The target is a DUF2384 domain-containing protein from Nevskiales, or possibly one domain of it: MMQLKDDSRPATISPVKFASALDYQLQDFAALAHVHRNTVRNNPNSPDLQRFMRDSVRVLQAAADLRGSVGDALFWFRNHPIRDFDRKTADLLVSEGKTDAVLGYLDSLEAGATG

The starting binder is an antibody Fv: VH: EVQLQESGPSLVKPSQTLSLTCSVTGDSRSLLVWSWIRKFPGNKLEYMGYINLEGITYYHPSLKSRISITRDTSKNQYYLQLNSVTTEDTATYYCASAARRVWGAGTTVTVSS VL: DIVLTQSPATLSVTPGDSVSLSCRASQSVLYLLHWYQQKSHESPRLLIKYDDHLISGIPSRFSGSGSGTDFTLSINSVETEDFGMYFCQQSDELPRTFGGGTKLEIK

A model of the two together, with the target as the first chain:
């Protein structure tokens, strides 16, 4: 997960690297981040875009820490319906501003609350 | 719910191998990744490495020639071996979940002649 | 390796004071910065993960903020149980590294 930083602005996340890691189509990524598709190419430092990617990286790292596999975390984030959240995927929940709830869910798995 | 207990010798001579065991209870599905962390005199913490659910390990580069982390999933036990120890390996050793919420009580190991 | 520099090394306060503890990274760790408390003769306890996510069961007087290279742990109205060591830890790059700690002690 360490290769998502923007080479020219290390405090920010590169949308190109992010989308490539998650295998997003541009339009789907833009919709999740609540930006126009042109923003992804032309304004990588958009606050909305960076917020979505920042929160996504936090959830991805937390999932990878539970299983020890970045690849499994990437697949889970985009594709796994979470029963406790109306079978929504983690990326959709982050898009909806529910990042803290997803992190709390992952905390509960670590503590053994769901087994 | 999930509990960790480190065990092993409290005193090891220089050049010997330090061997520690982490016994895990309450993780009936083996859902967590386990790591070893040590705290030196003077409150310096070092993340030593981990072993994941597939048996794949990561080791701190400064330790990789001397360290081995292994597991026995049937016993839910995780093992640290550190070869060729010196007095600089004197520390309190912890096992912890890789996500950092669950920690053992720690075991203090002194390396001395 | 990413170096985390915590300041101050020691912070002497009276219960009821509000405090801020600093952690500065030698390069950006984005938001992948975590805070622990360790009291004498205890194991570390995770307080906050990923910059600002408070762990369940940790009192709400604890909060985290920051991004990139500069991070802060804030304790609003310190209680007597809060005295001890505080460590930051980054998980952006391997090896994962810890700061040198800040000792919070009674004045």
């Amino acid at each position: 997960m360490m290769q998502l930083k923007d080479d020219s602005r290390p405090a920010t996340i590169s949308p190109v690297k992010f989308a490539s890691a998650l295998d997003y189509q541009l339009q789907d990524f833009a919709a999740l981040a609540h930006v126009h598709r042109n923003t992804v190419r032309n304004n990588p430092n958009s606050p909305d875009l960076q917020r979505f990617m920042r929160d996504s990286v936090r959830v991805l790292q937390a999932a990878a820490d539970l299983r020890g596999s970045v690849g499994d975390a990437l697949f889970w984030f985009r594709n796994h319906p979470i029963r406790d959240f109306d079978r929504k995927t983690a990326d959709l929940l982050v898009s909806e501003g529910k990042t803290d709830a997803v992190l709390g869910y992952l905390d509960s798995l670590e503590a053994g609350a769901t087994g | 719910e999930v509990q960790l207990q480190e065990s092993g010798p409290s005193l090891v001579k220089p050049s010997q191998t330090l061997s520690l065991t982490c016994s895990v209870t309450g993780d009936s599905r083996s859902l967590l990744v386990w790591s070893w962390i040590r705290k030196f005199p003077g409150n310096k913490l070092e993340y030593m490495g981990y072993i994941n659910l597939e048996g794949i390990t990561y080791y701190h580069p400064s330790l990789k020639s001397r360290i081995s982390i292994t597991r026995d999933t049937s016993k839910n036990q995780y093992y640290l071996q550190l070869n060729s120890v010196t007095t600089e390996d004197t520390a309190t050793y912890y096992c912890a979940s890789a996500a950092r919420r669950v920690w053992g009580a720690g075991t203090t190991v002194t390396v001395s002649s | 390796d990413i170096v985390l520099t915590q300041s101050p090394a020691t912070l002497s306060v009276t219960p009821g004071d509000s405090v801020s503890l600093s952690c500065r990274a030698s390069q950006s760790v984005l938001y992948l910065l975590h805070w622990y408390q360790q009291k004498s003769h205890e194991s570390p306890r995770l307080l906050i993960k990923y910059d600002d996510h408070l762990i369940s069961g940790i009192p709400s007087r604890f909060s985290g903020s920051g991004s990139g290279t500069d991070f802060t742990l804030s304790i609003n109205s310190v209680e007597t149980e809060d005295f001890g060591m505080y460590f930051c830890q980054q998980s952006d790059e391997l090896p994962r590294t810890f700061g040198g700690g800040t000792k919070l002690e009674i004045k």

The site spans two largely helical stretches of the target, R54 to G68 and D100 to G115, and its N-terminal loop, M1 to I13. Binder residues are prefixed H: (heavy chain) or L: (light chain), while target residues have no prefix. Numbering runs sequentially along each chain, without an antibody numbering scheme. Nothing here is measured: every structure and every effect on binding is a model's prediction.

## H:L53→E / H:V102→Y

Problem: What do a glutamate in CDR-H2 and a tyrosine in CDR-H3, H:L53→E / H:V102→Y, do to the starting design?

Solution: The variant is predicted to bind more weakly. Neither residue at H:53 makes a lasting target contact. Where valine only grazed E110, H:Y102 rests against E110 and A111 and hydrogen-bonds to the A111 backbone. However, H:R101 loses its hydrogen bond to the D107 backbone, so the ring may gain its contacts at a neighbor's expense.

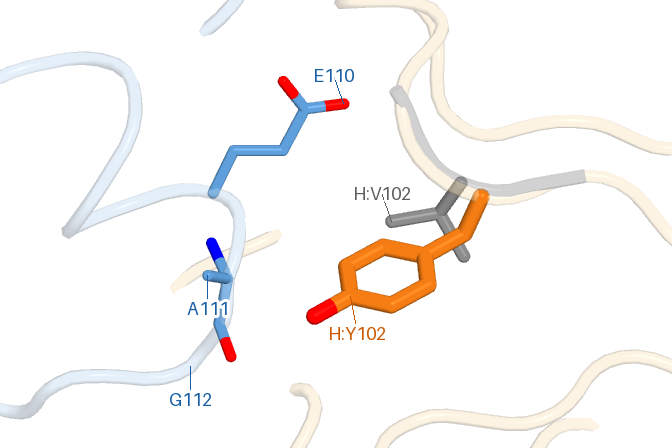
H:V102→Y near E110, A111 and G112, with the old side chain gray, the new one orange and target residues blue. Dashes in these pictures mark polar contacts in a single prediction; the text counts only contacts that most of the models share.

## L:L30→I / L:D92→F

Problem: How does L:L30→I / L:D92→F, in CDR-L1 and CDR-L3, fare?

Solution: Predicted binding is much weaker. Leucine lay against K5 and I13, but isoleucine keeps only I13. Phenylalanine trades the aspartate's salt bridge with K5 for packing against M1, M2 and K5. Hydrogen bonds from L:S28 to K5, L:H53 to D100 and H:R101 to D107 also vanish, suggesting a disturbance that spreads across the interface.

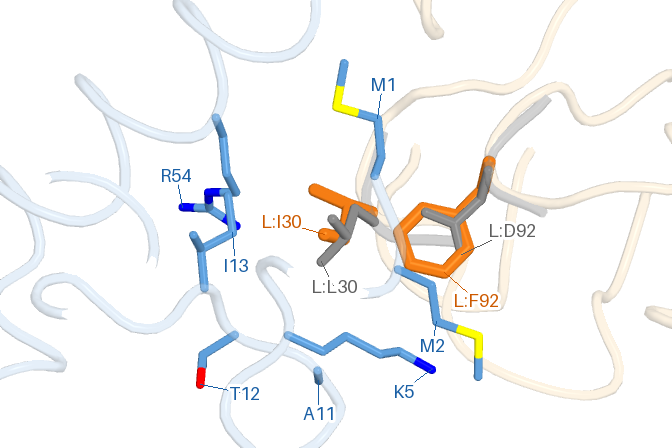
L:L30→I / L:D92→F beside M1, M2, K5 and I13.

## H:L32→N

Problem: What happens when H:L32→N puts a polar side chain in CDR-H1?

Solution: The edit is predicted to be helpful, and this variant becomes the running best. Leucine hardly reached L66. Asparagine hydrogen-bonds to the L66 backbone through both its side chain and its own backbone, and nestles against R67. Elsewhere, L:Y31 gains a hydrogen bond to R54. An amide probably suits this spot because a helix end exposes backbone groups that a leucine side chain cannot satisfy.

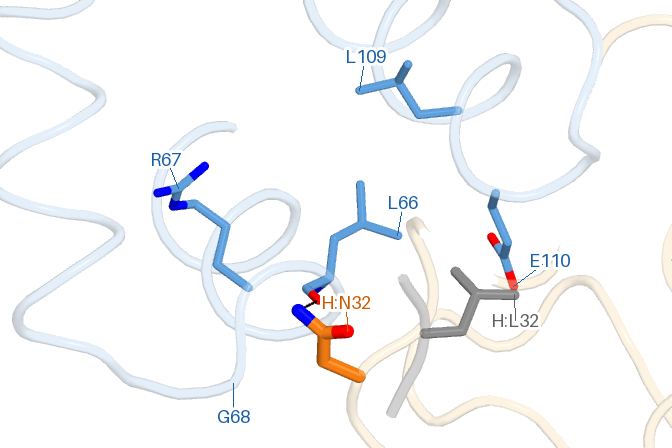
H:L32→N next to L66, R67 and G68.

## L:L30→E / L:H53→Y

Problem: With H:N32 in place, what comes of L:L30→E / L:H53→Y in CDR-L1 and CDR-L2?

Solution: The pair is predicted to be very harmful. The model cannot place this variant with confidence, so its contacts are unknown. It replaces a leucine lying against K5, A11 and I13, and a histidine hydrogen-bonded to D100 and D107. Either a charge on that largely nonpolar patch or a bigger ring between the aspartates could be responsible.

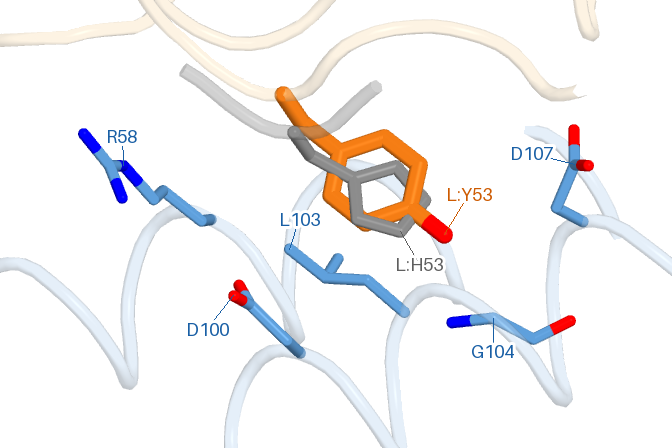
L:H53→Y near D100, L103 and D107.

## H:E54→R

Problem: How does a charge reversal in CDR-H2, H:E54→R, affect binding?

Solution: The variant is predicted to bind far more weakly. The glutamate has no steady partner in the running best, whereas arginine forms a salt bridge with D72. H:N32 gains packing with L66 and L:D92 a backbone hydrogen bond with M1, while H:V102 slips off E110. These contacts do not explain so large a drop.

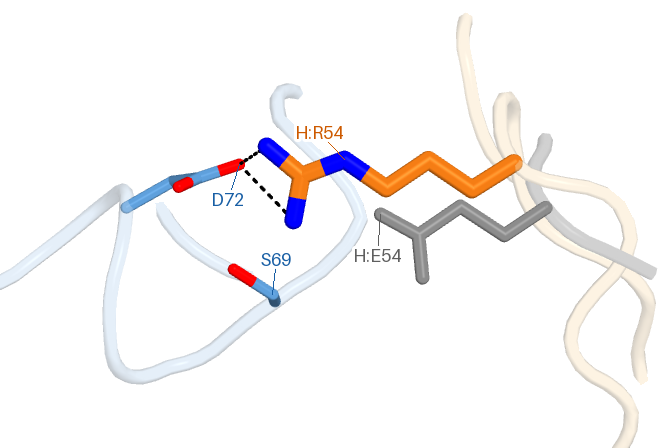
H:E54→R beside S69 and D72.

## L:Y50→H / L:D92→M

Problem: What is the effect of L:Y50→H / L:D92→M, in CDR-L2 and CDR-L3?

Solution: Binding is predicted to be much weaker, and no reliable bound structure emerges. In the running best, L:Y50 sits among R58, Q61, A62 and L103, hydrogen-bonding to Q61 and the A62 backbone, while L:D92 pairs with K5. A shorter histidine plausibly cannot fill the tyrosine's place, though the two edits cannot be judged separately.

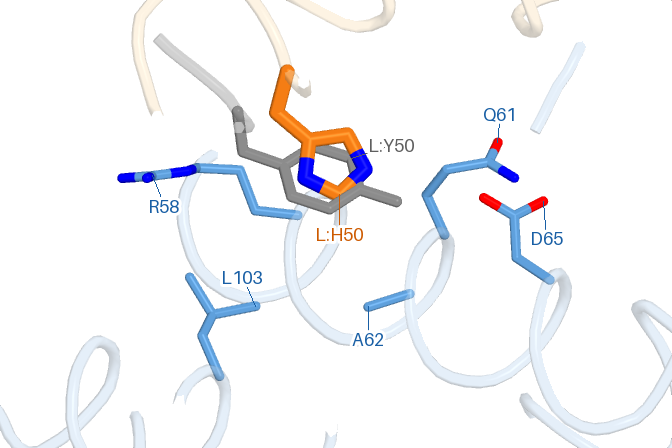
L:Y50→H among R58, Q61, A62 and L103.

## L:L30→I

Problem: What does L:L30→I do on its own?

Solution: It is predicted to be very harmful, and again the binder's placement is uncertain. Isoleucine matches leucine in size but branches closer to the backbone. The surface formed by K5, A11 and I13 may therefore need leucine's particular shape. This edit could also account for the drop seen when it accompanied L:D92→F.

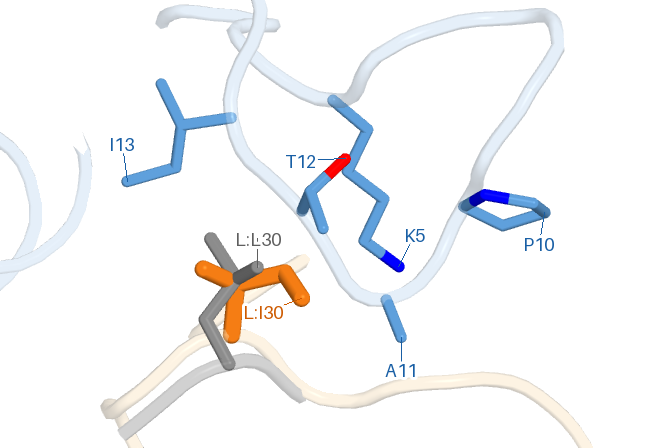
L:L30→I beside K5, A11 and I13.

## H:V102→I / L:S91→G

Problem: How does the design respond to H:V102→I / L:S91→G, one edit in each CDR3?

Solution: The variant is predicted to bind much more weakly. Isoleucine still touches E110 but lacks the valine's backbone hydrogen bond to it. L:S91 held Q61 through both side chain and backbone, whereas glycine merely brushes Q61 and M1. The L:Y31 bond to R54 also goes. Lost hydrogen bonding is a likely cause, with neither edit singled out.

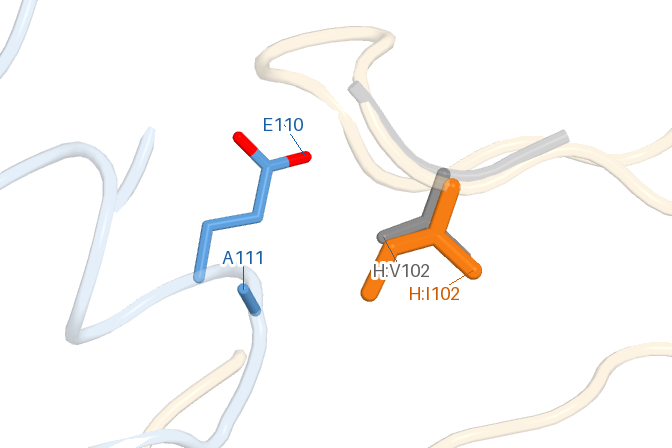
H:V102→I next to E110 and A111.

## H:L31→I / H:A99→G

Problem: What follows from H:L31→I / H:A99→G, in CDR-H1 and CDR-H3?

Solution: This variant is predicted to bind more tightly, and it takes over as the running best. H:I31 leans on E110, as leucine did. At H:99, alanine's packing against E110 gives way to a hydrogen bond from the glycine backbone, and H:V2 gains a backbone-to-backbone bond with A111. Dropping the methyl group may let the loop settle around E110, although isoleucine could share the credit.

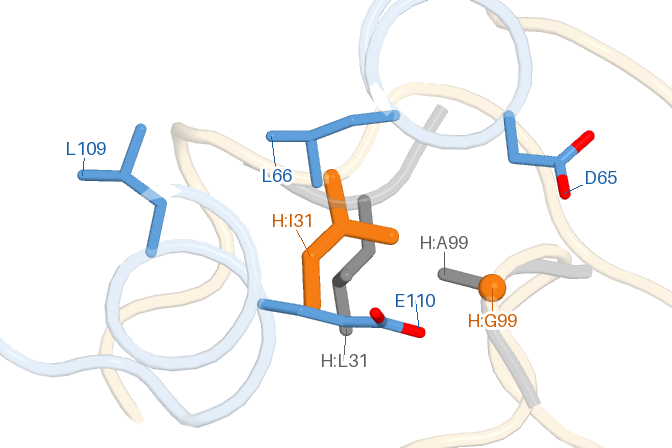
H:A99→G / H:L31→I near D65, L66, L109 and E110.

## H:S30→G / L:H53→Y

Problem: On this new background, how does H:S30→G / L:H53→Y, in CDR-H1 and CDR-L2, turn out?

Solution: Predicted binding is far weaker. Glycine gives up serine's contact with L109 and only skims L66. Tyrosine still lies against D100 and L103, but exchanges histidine's hydrogen bonds to D100 and D107 for one to the G104 backbone. The H:V2 bond to A111 and the L:Y50 bond to Q61 disappear too. A new salt bridge between H:R101 and D107 apparently cannot compensate.

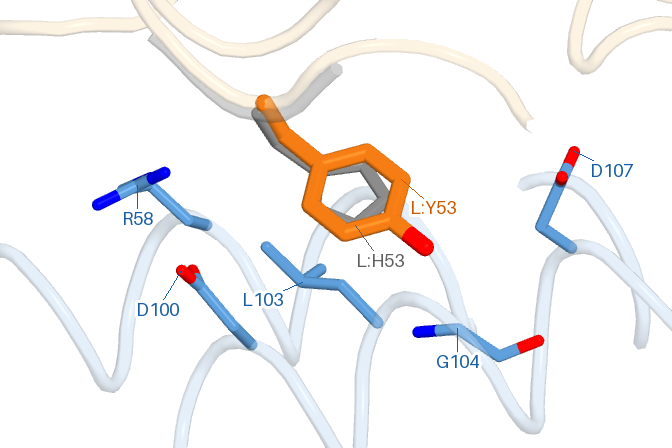
L:H53→Y near D100, L103, G104 and D107.

## L:S28→Y / L:Y50→L

Problem: What if CDR-L1 gains a tyrosine and CDR-L2 loses one, through L:S28→Y / L:Y50→L?

Solution: The combination is predicted to be very harmful. L:Y28 keeps the backbone hydrogen bond to K5 and adds contact with A11. L:L50 retains R58 and L103 but loses all contact with Q61 and A62, and the L:S91 backbone lets go of Q61 as well. Leucine lacks tyrosine's reach and hydroxyl, making it the likelier cause.

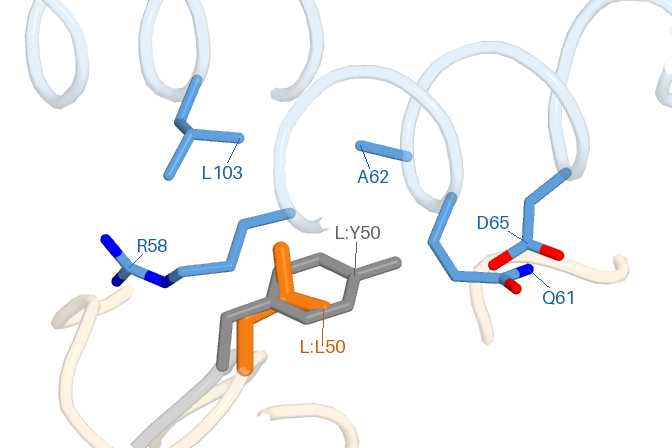
L:Y50→L among R58, Q61, A62 and L103.

## H:S30→D / H:G99→S

Problem: What do H:S30→D / H:G99→S do in CDR-H1 and CDR-H3?

Solution: The variant is predicted to bind far more weakly. Aspartate makes only glancing contact with L66 and L109, nonpolar neighbors that offer its charge little. H:S99 hydrogen-bonds to E110 through its side chain, but the backbone bonds to E110 from H:99 and H:R100 are lost, as is the H:V2 bond to A111. Even a small side chain may crowd this turn.

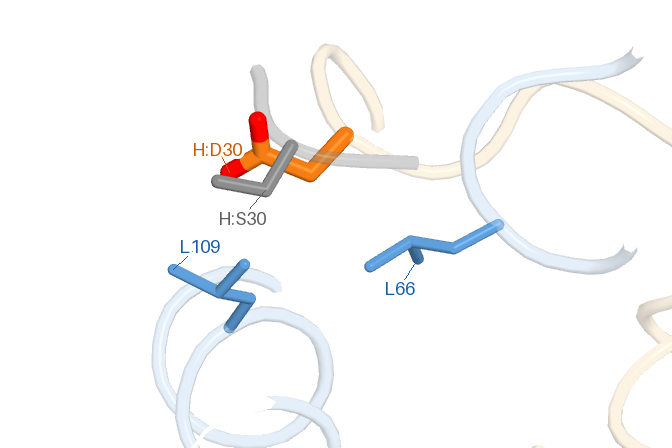
H:S30→D beside L66 and L109.

## L:L32→E

Problem: How does L:L32→E, a negative charge in CDR-L1, fare?

Solution: The edit is predicted to be harmful. Leucine covered V57, R58 and Q61, while glutamate touches only Q61 and forms no salt bridge with R58. Hydrogen bonds to Q61 from L:Y50 and the L:S91 backbone also disappear. This part of the helix seems to prefer nonpolar packing despite its arginine.

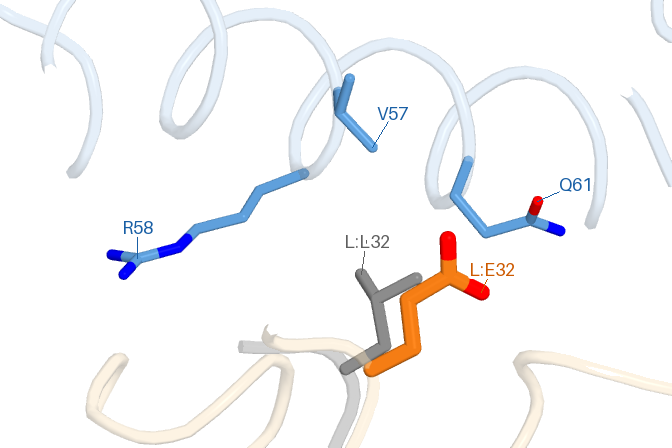
L:L32→E facing V57, R58 and Q61.

## L:D92→N

Problem: What happens when L:D92→N removes a charge from CDR-L3?

Solution: The edit is predicted to be harmless, with binding about unchanged, and it is not carried forward. The salt bridge with K5 disappears, and asparagine just grazes M1. The bridge thus seems to contribute little, so its loss is unlikely to explain the earlier variants with phenylalanine or methionine here.

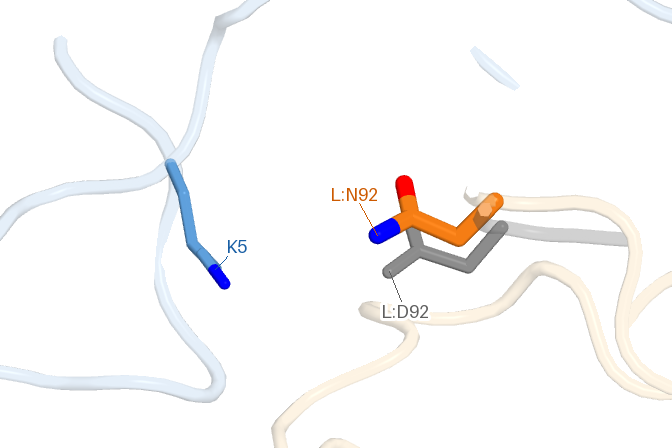
L:D92→N near K5.

## L:I55→Y

Problem: What does an aromatic ring in CDR-L2, from L:I55→Y, bring?

Solution: Binding is predicted to be much weaker. Tyrosine presses against D107, which isoleucine scarcely reached, while L:Y50 loses its hydrogen bond to Q61. The extra bulk might shift the loop, but the contacts leave the size of the drop unexplained.

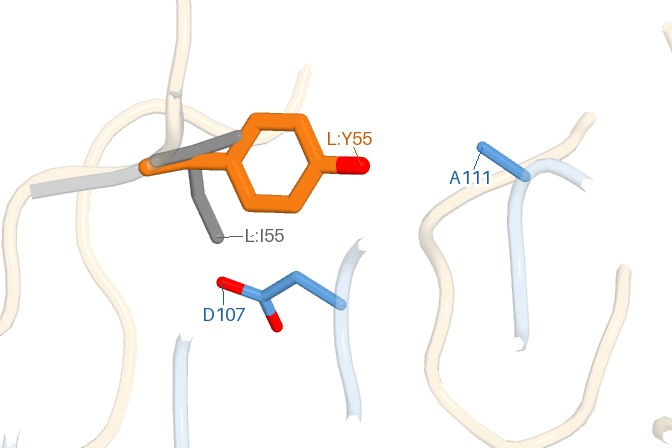
L:I55→Y near D107 and A111.

## H:S30→H / H:R100→G

Problem: What is the result of H:S30→H / H:R100→G, in CDR-H1 and CDR-H3?

Solution: The variant is predicted to bind more tightly and becomes the running best. Histidine keeps the contact with L109. Glycine preserves the backbone hydrogen bond to E110 but gives up arginine's salt bridge with D65. L:L30 gains contact with T12, while the L:K49 bridge to D107, the L:Y50 bond to Q61 and H:V102's packing with E110 are lost. The contacts alone do not explain the gain; a better fit at L109 or a less crowded CDR-H3 might.

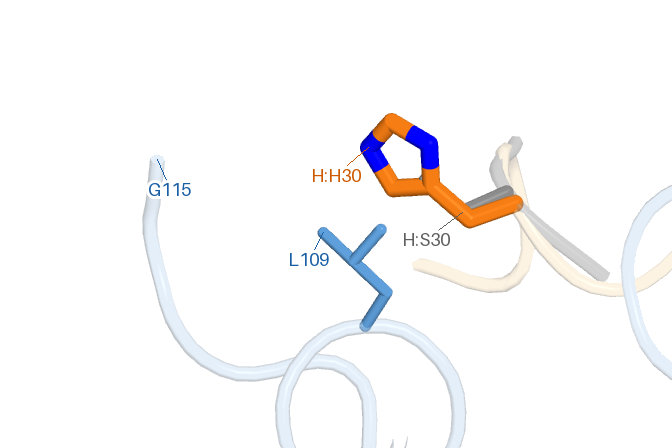
H:S30→H beside L109 and G115.

## What the target wants

The best design overall carries H:S30→H / H:L31→I / H:L32→N / H:A99→G / H:R100→G, with the light chain unchanged. It has a confidently modelled interface and is predicted to bind far more tightly than the start.

Its sequence is: VH: EVQLQESGPSLVKPSQTLSLTCSVTGDSRHINVWSWIRKFPGNKLEYMGYINLEGITYYHPSLKSRISITRDTSKNQYYLQLNSVTTEDTATYYCASAGGRVWGAGTTVTVSS VL: DIVLTQSPATLSVTPGDSVSLSCRASQSVLYLLHWYQQKSHESPRLLIKYDDHLISGIPSRFSGSGSGTDFTLSINSVETEDFGMYFCQQSDELPRTFGGGTKLEIK

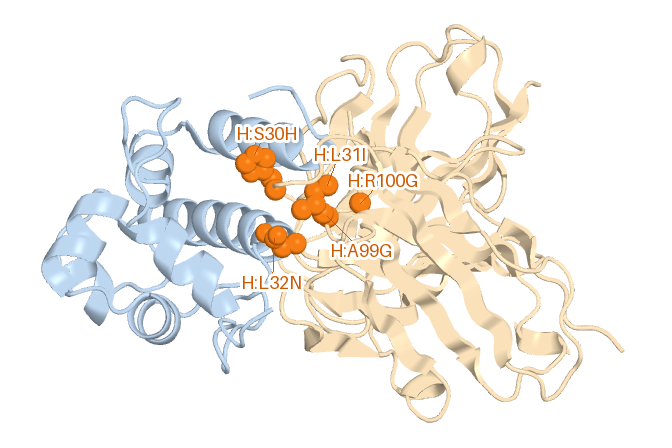
The whole final complex, with the target pale blue, the binder pale orange and side chains that differ from the start as orange spheres.

On the heavy chain, the predictions favor hydrogen bonds involving backbone. Asparagine at H:32, the only improvement tested alone, meets the L66 backbone. E110 is held by the H:S97 side chain and the backbone of H:99 to H:101, with glycine favored at H:99 and H:100. H:30 appears to need an uncharged side chain that reaches L109.

On the light chain, they favor leucine at L:30 against the N-terminal loop and at L:32 against V57 and Q61. They also support tyrosine at L:50 between the helices, histidine at L:53 for D100 and D107, and serine at L:91 for Q61, although these three were only changed alongside other edits.

The predictions argue against isoleucine at L:30, glutamate at L:32, tyrosine at L:55 and arginine at H:54. They also caution against designing for charge pairs alone: the added salt bridge to D72 comes with much weaker predicted binding, while those from L:D92 to K5 and from H:R100 to D65 appear dispensable.